Mutating a minibinder against a Variovorax DUF4019 protein

The target was a DUF4019 domain-containing protein from Variovorax: MRKILCTLVPAIASAAAFAQQLPIELPTQQVSPSFPDTGSRPTDAQARKLVEQTYAYFAAKDEGRFADAYSTFSISQKRAVSFDGWKALLEDFYRKAGSGQGRKLQKITWYKNPPNTQPGVYAAVDFTGQFANLSLYCGFVAWRQQMDGSFELVREEANSIEKSVAEKMTPDMIQRARSQFRC

The starting design was a 70-residue minibinder: MIYSFLILSDLNLSASDYEKVLNAVAEKYDRDNFAPPSSEPELLGKFEDEDDGSTIYVYRFFGFIILVKE

Predicted structure:
């Protein structure tokens, strides 16, 4: 009676279906010198939550859900810029840059108690992005881990070159800018 | 007097002057700095527009670059 092989075939098919549902791969991770021990490095589960929250933040901005994006800001960042003030800057950006066509997370760097800020675990996420009217868009978002394991946004920096500006520049000028911005 | 806004193209600068803006931004780009942003724009640099002599100020504010021409 060789029915055992038929049972294994369904399990193989189940494994193929399971492979299609594998978790999203994480970007390359590193730990800054401020993390004293690789054994204390945040877990893959924490890194996955960070990645999900980072993409949700970018999706909220790109889809015009600005209040959702602003809600991730730390208290100090909300004190420094009002929702309406920040929204106006962001609307002007999208008017010029065009629609967001995707972001790609490049690298996560974990920090413990970085200088000049509130103590805690921080993660910087490097990204690139594509926009209809930009020839270059890249930067980082820095998050502070909260007690409940969620993250609050503490800093965002982005570098951009509009296509119309790039058309005025030489390839060497553009290459220098990419090198200086590490894009 | 003036104003400006995000993104470099509003001012229609020369290629050389756009490179000066990008250099000012890159010189102050610090990937490891998580200090809370100021409520006031940070001046990154200034230079004279090579075509008309007006002053171009380069600011950073909450991850945006703002140019002001006087």
């Amino acid at each position: 009676m060789r029915k055992i092989l038929c049972t294994l075939v369904p399990a193989i098919a189940s494994a193929a279906a399971f492979a299609q549902q594998l978790p999203i791969e994480l970007p390359t991770q590193q730990v800054s010198p401020s993390f004293p021990d690789t054994g204390s490095r945040p877990t893959d589960a924490q890194a996955r939550k960070l990645v999900e929250q980072t993409y949700a933040y970018f999706a909220a901005k790109d889809e015009g859900r600005f209040a959702d994006a602003y809600s991730t800001f730390s208290i100090s960042q909300k004190r420094a810029v009002s929702f309406d003030g920040w929204k106006a800057l962001l609307e002007d950006f999208y008017r010029k840059a065009g629609s967001g066509q995707g972001r790609k997370l490049q690298k996560i760097t974990w920090y413990k108690n970085p200088p000049n800020t509130q103590p805690g675990v921080y993660a910087a996420v490097d990204f690139t992005g594509q926009f209809a009217n930009l020839s270059l868009y890249c930067g980082f978002v820095a998050w502070r881990q909260q007690m409940d394991g969620s993250f609050e946004l503490v800093r965002e920096e982005a570098n951009s070159i509009e296509k119309s500006v790039a058309e005025k520049m030489t390839p060497d000028m553009i290459q220098r800018a990419r090198s200086q911005f590490r894009c | 007097m003036i104003y400006s806004f995000l993104i470099l193209s509003d001012l229609n600068l020369s290629a050389s002057d756009y490179e000066k803006v990008l250099n000012a931004v890159a010189e102050k780009y610090d990937r490891d700095n998580f200090a809370p942003p100021s409520s006031e724009p940070e001046l990154l640099g200034k230079f004279e527009d090579e075509d008309d002599g007006s002053t171009i100020y380069v600011y950073r504010f909450f991850g945006f670059i703002i140019l002001v021409k006087e």

The site spanned target strands bearing Tyr111, Phe140 and Glu157, a helical patch around Leu89, Phe93 and Lys96, and another around Val165, Met169 and Phe181. Every residue named here with a number above 70 is the target's, and the rest are the binder's. All structures, and all gains, losses and ties in binding, were computed rather than measured. Each variant was built on the best design so far, the baseline.

The first variant changed leucine 22 to isoleucine, aspartate 30 to glycine and asparagine 33 to methionine. Predicted binding improved. In the binder's helix, Ile22 kept Met169 and Phe181 while trading Ile161 for Ala177. In the following loop, Gly30 made a backbone hydrogen bond to Glu157, and Met33 settled against Tyr111 and Phe140, rings that probably suited it better than polar asparagine. All three mutations were carried forward.

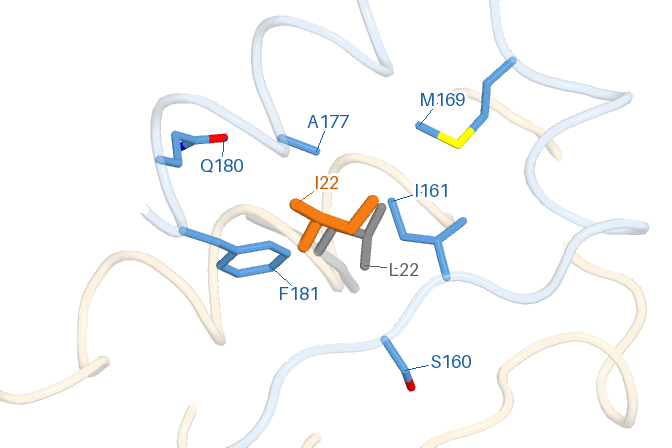
Leucine 22 to isoleucine near Met169, Ala177 and Phe181, with the old side chain gray, the new one orange and target residues blue. Dashes in these pictures mark polar contacts in a single prediction; the discussion ignores those that don't recur across predictions.

Next came isoleucine 7 to phenylalanine, serine 39 to proline and isoleucine 66 to leucine, and predicted binding improved over the baseline. Loop residue Ile7 had only grazed the target, whereas Phe7 lay against Asp92, Phe93 and Lys96. Leu66, on the third strand, newly reached Leu89, and Pro39 kept serine's contact with Ala80. The added hydrophobic contact may have helped. This became the baseline.

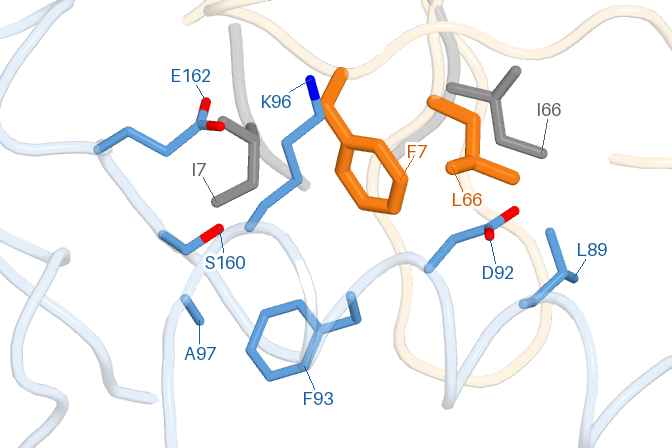
Isoleucine 7 to phenylalanine and isoleucine 66 to leucine, with Leu89, Asp92, Phe93 and Lys96.

Changing aspartate 32 to glycine, phenylalanine 64 to leucine and isoleucine 65 to valine improved predicted binding. On the third strand, Leu64 held Leu89 and Phe93 but let go of Leu90, while positions 32 and 65 stayed marginal. These contacts hardly explained the gain, though Arg60 acquired a hydrogen bond to the backbone of Ala158. The three mutations joined the baseline.

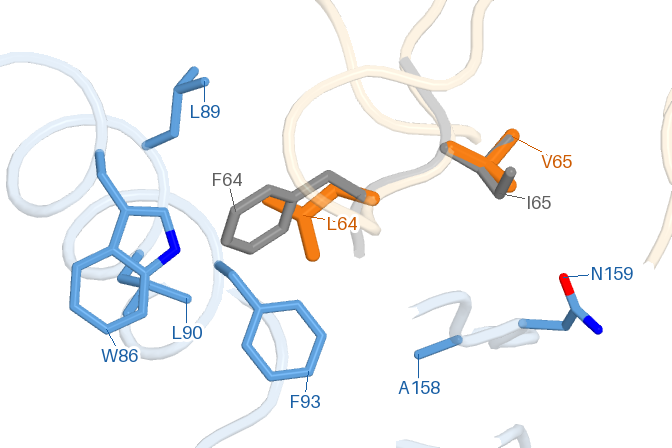
Phenylalanine 64 to leucine and isoleucine 65 to valine, with Leu89, Leu90, Phe93 and Ala158.

With leucine 8 to glutamate, proline 39 to glutamate and glutamate 42 to glycine, predicted binding was greatly reduced. In the baseline, Leu8 rested on Val165, Pro39 on Ala80, and Glu42, on the first strand, formed a salt bridge with Arg155. The variant could not be placed reliably. Putting charges at nonpolar contacts while removing an ion pair was a plausible cause.

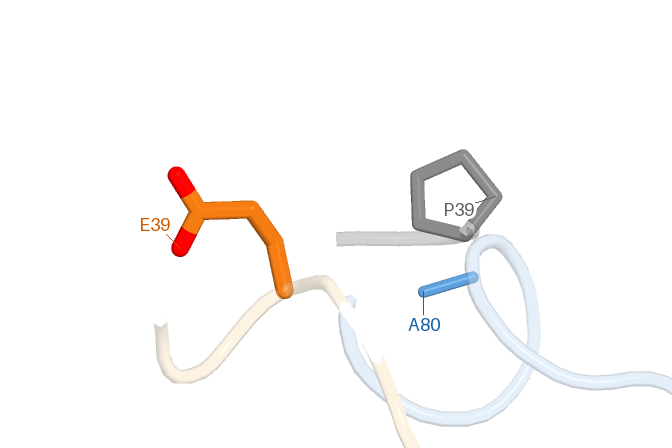
Proline 39 to glutamate beside Ala80, with the variant laid onto the baseline's pose.

Aspartate 10 to serine, serine 38 to aspartate and glutamate 42 to glutamine sharply reduced predicted binding. The salt bridges from loop residue Asp10 to Lys96 and from Glu42 to Arg155 disappeared, and the binder shifted, bringing Gln42 to Gln180. Neither Ser10 nor Asp38 found a lasting partner. The original charge pairs may have helped orient the binder.

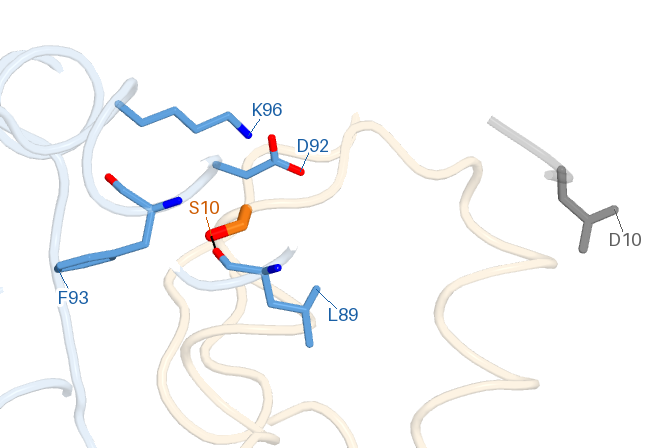
Aspartate 10 to serine near Asp92 and Lys96, with the old binder laid onto the variant's pose.

Proline 37 to arginine, proline 39 to glycine and phenylalanine 62 to threonine left predicted binding about unchanged. Arg37 gave up proline's contacts with Ser76, Gln77 and Ala80 to sit by the like-charged Arg155. Gly39 only brushed Ala80, and Thr62 kept Trp86 and Leu89 but lost Val81. These loop positions seemed tolerant, and the baseline stayed.

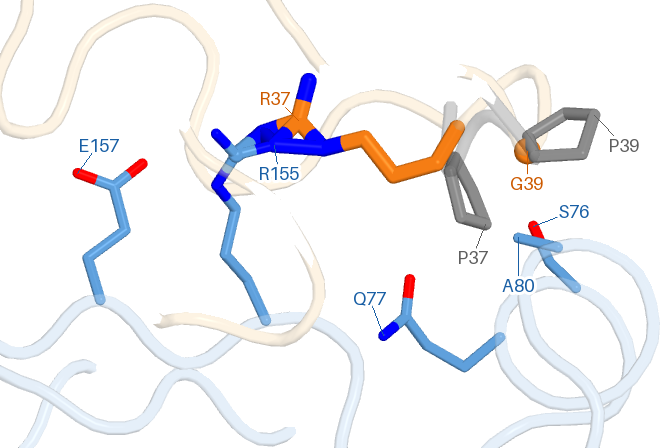
Proline 37 to arginine and proline 39 to glycine, with Gln77, Ala80 and Arg155.

Another variant combined serine 16 to methionine, methionine 33 to glycine and leucine 66 to isoleucine. Predicted binding was reduced. Lacking a side chain, Gly33 abandoned Tyr111, Ala124, Phe140 and Ala142, and Ile66 no longer reached Leu89. Either hydrophobic loss could have mattered. Helix position 16 remained at the fringe of Met173.

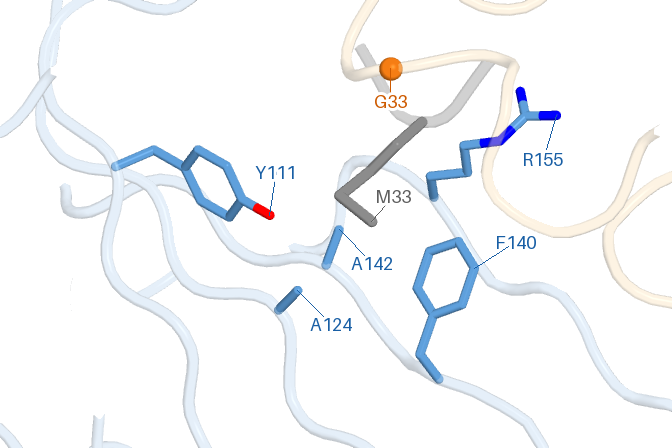
Methionine 33 to glycine, with Tyr111, Ala124, Phe140 and Ala142.

After aspartate 10 to glutamate, glycine 30 to alanine and leucine 66 to lysine, predicted binding was reduced. Glu10 preserved the salt bridge to Lys96, and Ala30 kept the backbone bond to Glu157 while adding Phe140. Lys66 exchanged Leu89 for a salt bridge with Asp92, perhaps a poor trade, since exposed ion pairs often contribute little.

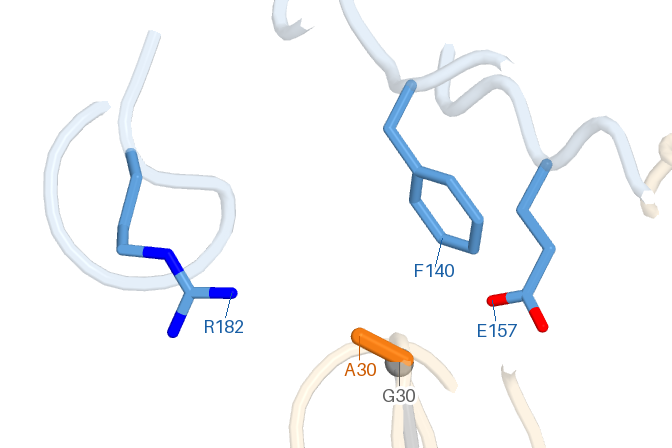
Glycine 30 to alanine, with Phe140, Glu157 and Arg182.

Aspartate 10 to glycine, alanine 15 to valine and glutamate 42 to aspartate brought a large reduction in predicted binding. No dependable complex emerged, so the fate of Ala15's contact with Met173 was unknown. Glycine could not replace the charge facing Lys96, and the shorter Asp42 may have struggled to reach Arg155.

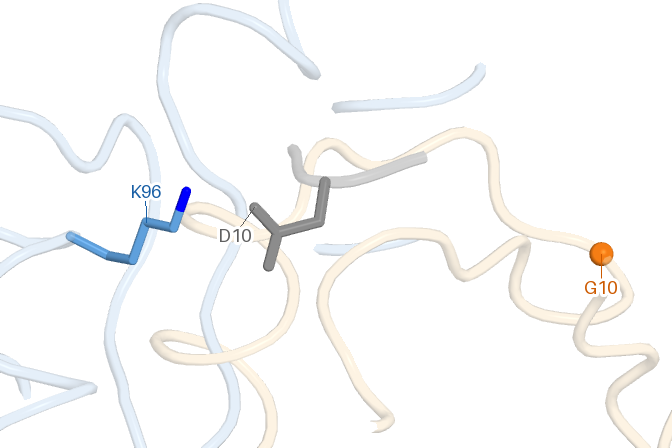
Aspartate 10 to glycine beside Lys96, with the variant laid onto the baseline's pose.

Then came phenylalanine 7 to leucine, phenylalanine 34 to leucine and serine 38 to glycine, which reduced predicted binding. Leu7 kept Lys96 but left Asp92 and Phe93 for Glu162. Loop residue Leu34 retained Tyr111, Pro114 and Tyr122 but lost Thr117, and position 38 still just skimmed Ala80. A flat ring at 34 may fit those proline and tyrosine neighbours better.

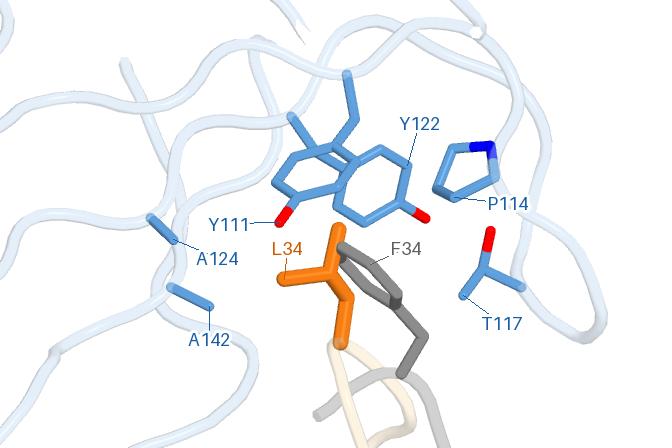
Phenylalanine 34 to leucine, with Tyr111, Pro114, Thr117 and Tyr122.

When leucine 8 to glutamate was combined with tyrosine 18 to arginine and phenylalanine 34 to tyrosine, predicted binding was severely reduced. The binder moved, and Glu8 scarcely met Val165. Helix residue Tyr18 had covered Val165, Lys168 and Met169, but Arg18, like Tyr34, held no stable contact. The surface around Val165 probably suited charged groups poorly.

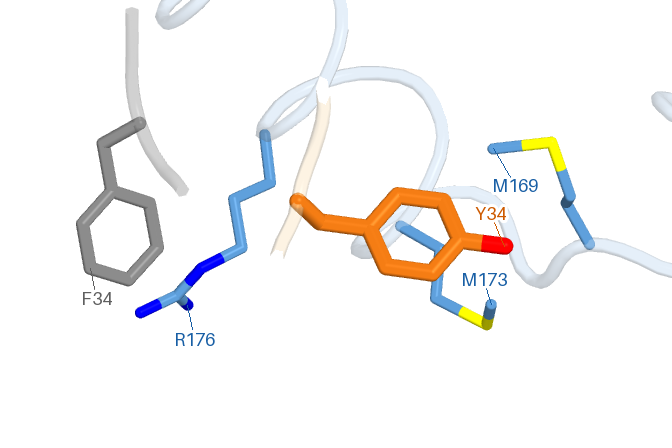
Phenylalanine 34 to tyrosine, with Met169, Met173 and Arg176 drawn and the old binder laid onto the variant's pose.

Phenylalanine 7 to arginine, serine 9 to arginine and leucine 66 to tryptophan greatly reduced predicted binding. All three positions lost their target contacts, including the hydrogen bonds from Ser9 to Glu162. The larger side chains may not have fitted, and Lys96 could have repelled Arg7.

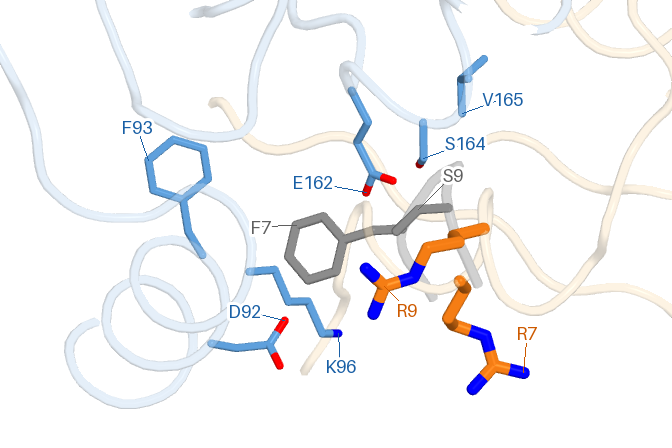
Serine 9 to arginine and phenylalanine 7 to arginine, with Phe93, Lys96 and Glu162.

With phenylalanine 7 to serine, alanine 15 to leucine and proline 39 to serine, predicted binding was essentially unchanged. Leu15 still touched Met173, and Ser39 still touched Ala80. Ser7 replaced the ring's contacts with a hydrogen bond to Glu162, which may have compensated. The mutations were not kept.

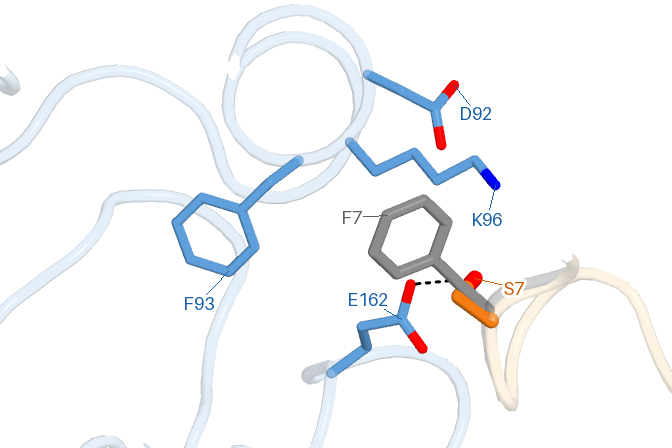
Phenylalanine 7 to serine, with Asp92, Phe93, Lys96 and Glu162.

Tyrosine 29 to leucine, phenylalanine 34 to tryptophan and phenylalanine 62 to leucine left predicted binding much the same. Trp34 and Leu62 kept their predecessors' partners. Loop residue Tyr29 had spread across Gly139, Phe140, Glu157, Asn159, Phe181 and Arg182, whereas Leu29 retained only Phe181. The contacts did not clearly explain why this cost so little.

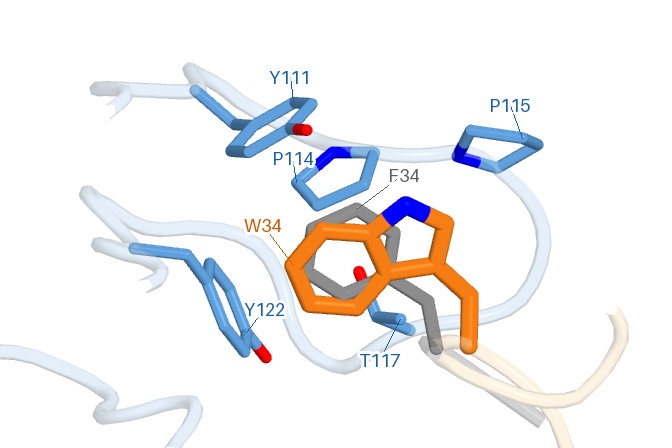
Phenylalanine 34 to tryptophan, with Tyr111, Pro114, Thr117 and Tyr122.

For leucine 8 to isoleucine, aspartate 10 to methionine and proline 37 to lysine, predicted binding was strongly reduced. The binder's position was too uncertain to assign contacts. Losing the charge opposite Lys96 was one likely cause, though altered branching against Val165, or lysine in proline's place near Gln77, could have contributed.

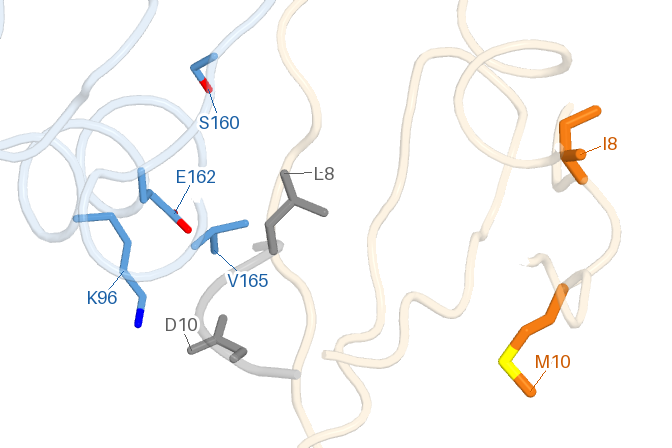
Leucine 8 to isoleucine and aspartate 10 to methionine near Lys96 and Val165, laid onto the baseline's pose.

The best design was the third variant, which carried all nine mutations from the first three and had greatly improved predicted binding over the start: MIYSFLFLSDLNLSASDYEKVINAVAEKYGRGMFAPPSPEPELLGKFEDEDDGSTIYVYRFFGLVLLVKE

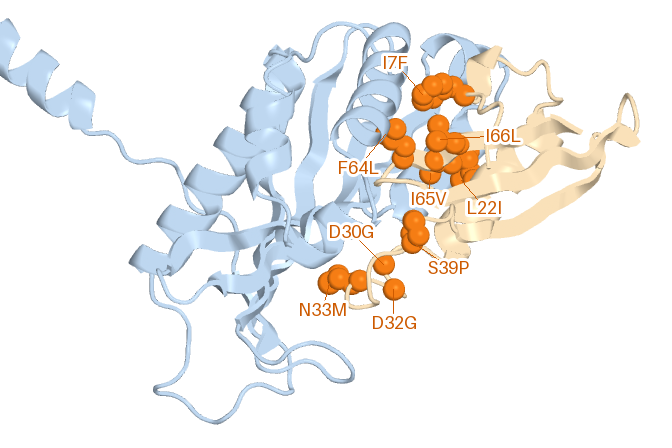
The final complex, with the target pale blue, the binder pale orange and side chains that differ from the start as orange spheres.

Because mutations came in threes, what this target wanted at any one position remained an inference. The predictions favored hydrophobic cover across the site: Leu8, Tyr18 and Ile22 over Val165, Met169 and Phe181; methionine at 33 and phenylalanine or tryptophan at 34 around Tyr111; and leucines at 64 and 66 against Leu89. Alongside these they favored a small hydrogen-bonding serine at 9 for Glu162, glycine at 30 and arginine at 60 for Glu157, and the acids Asp10 and Glu42 facing Lys96 and Arg155.

Positions 29, 39 and 62 allowed some variety, and position 7 accepted serine as well as phenylalanine. The predictions argued against replacing either acid, stripping the side chain from 33, or putting charged residues at 7, 8, 9, 18 or 66.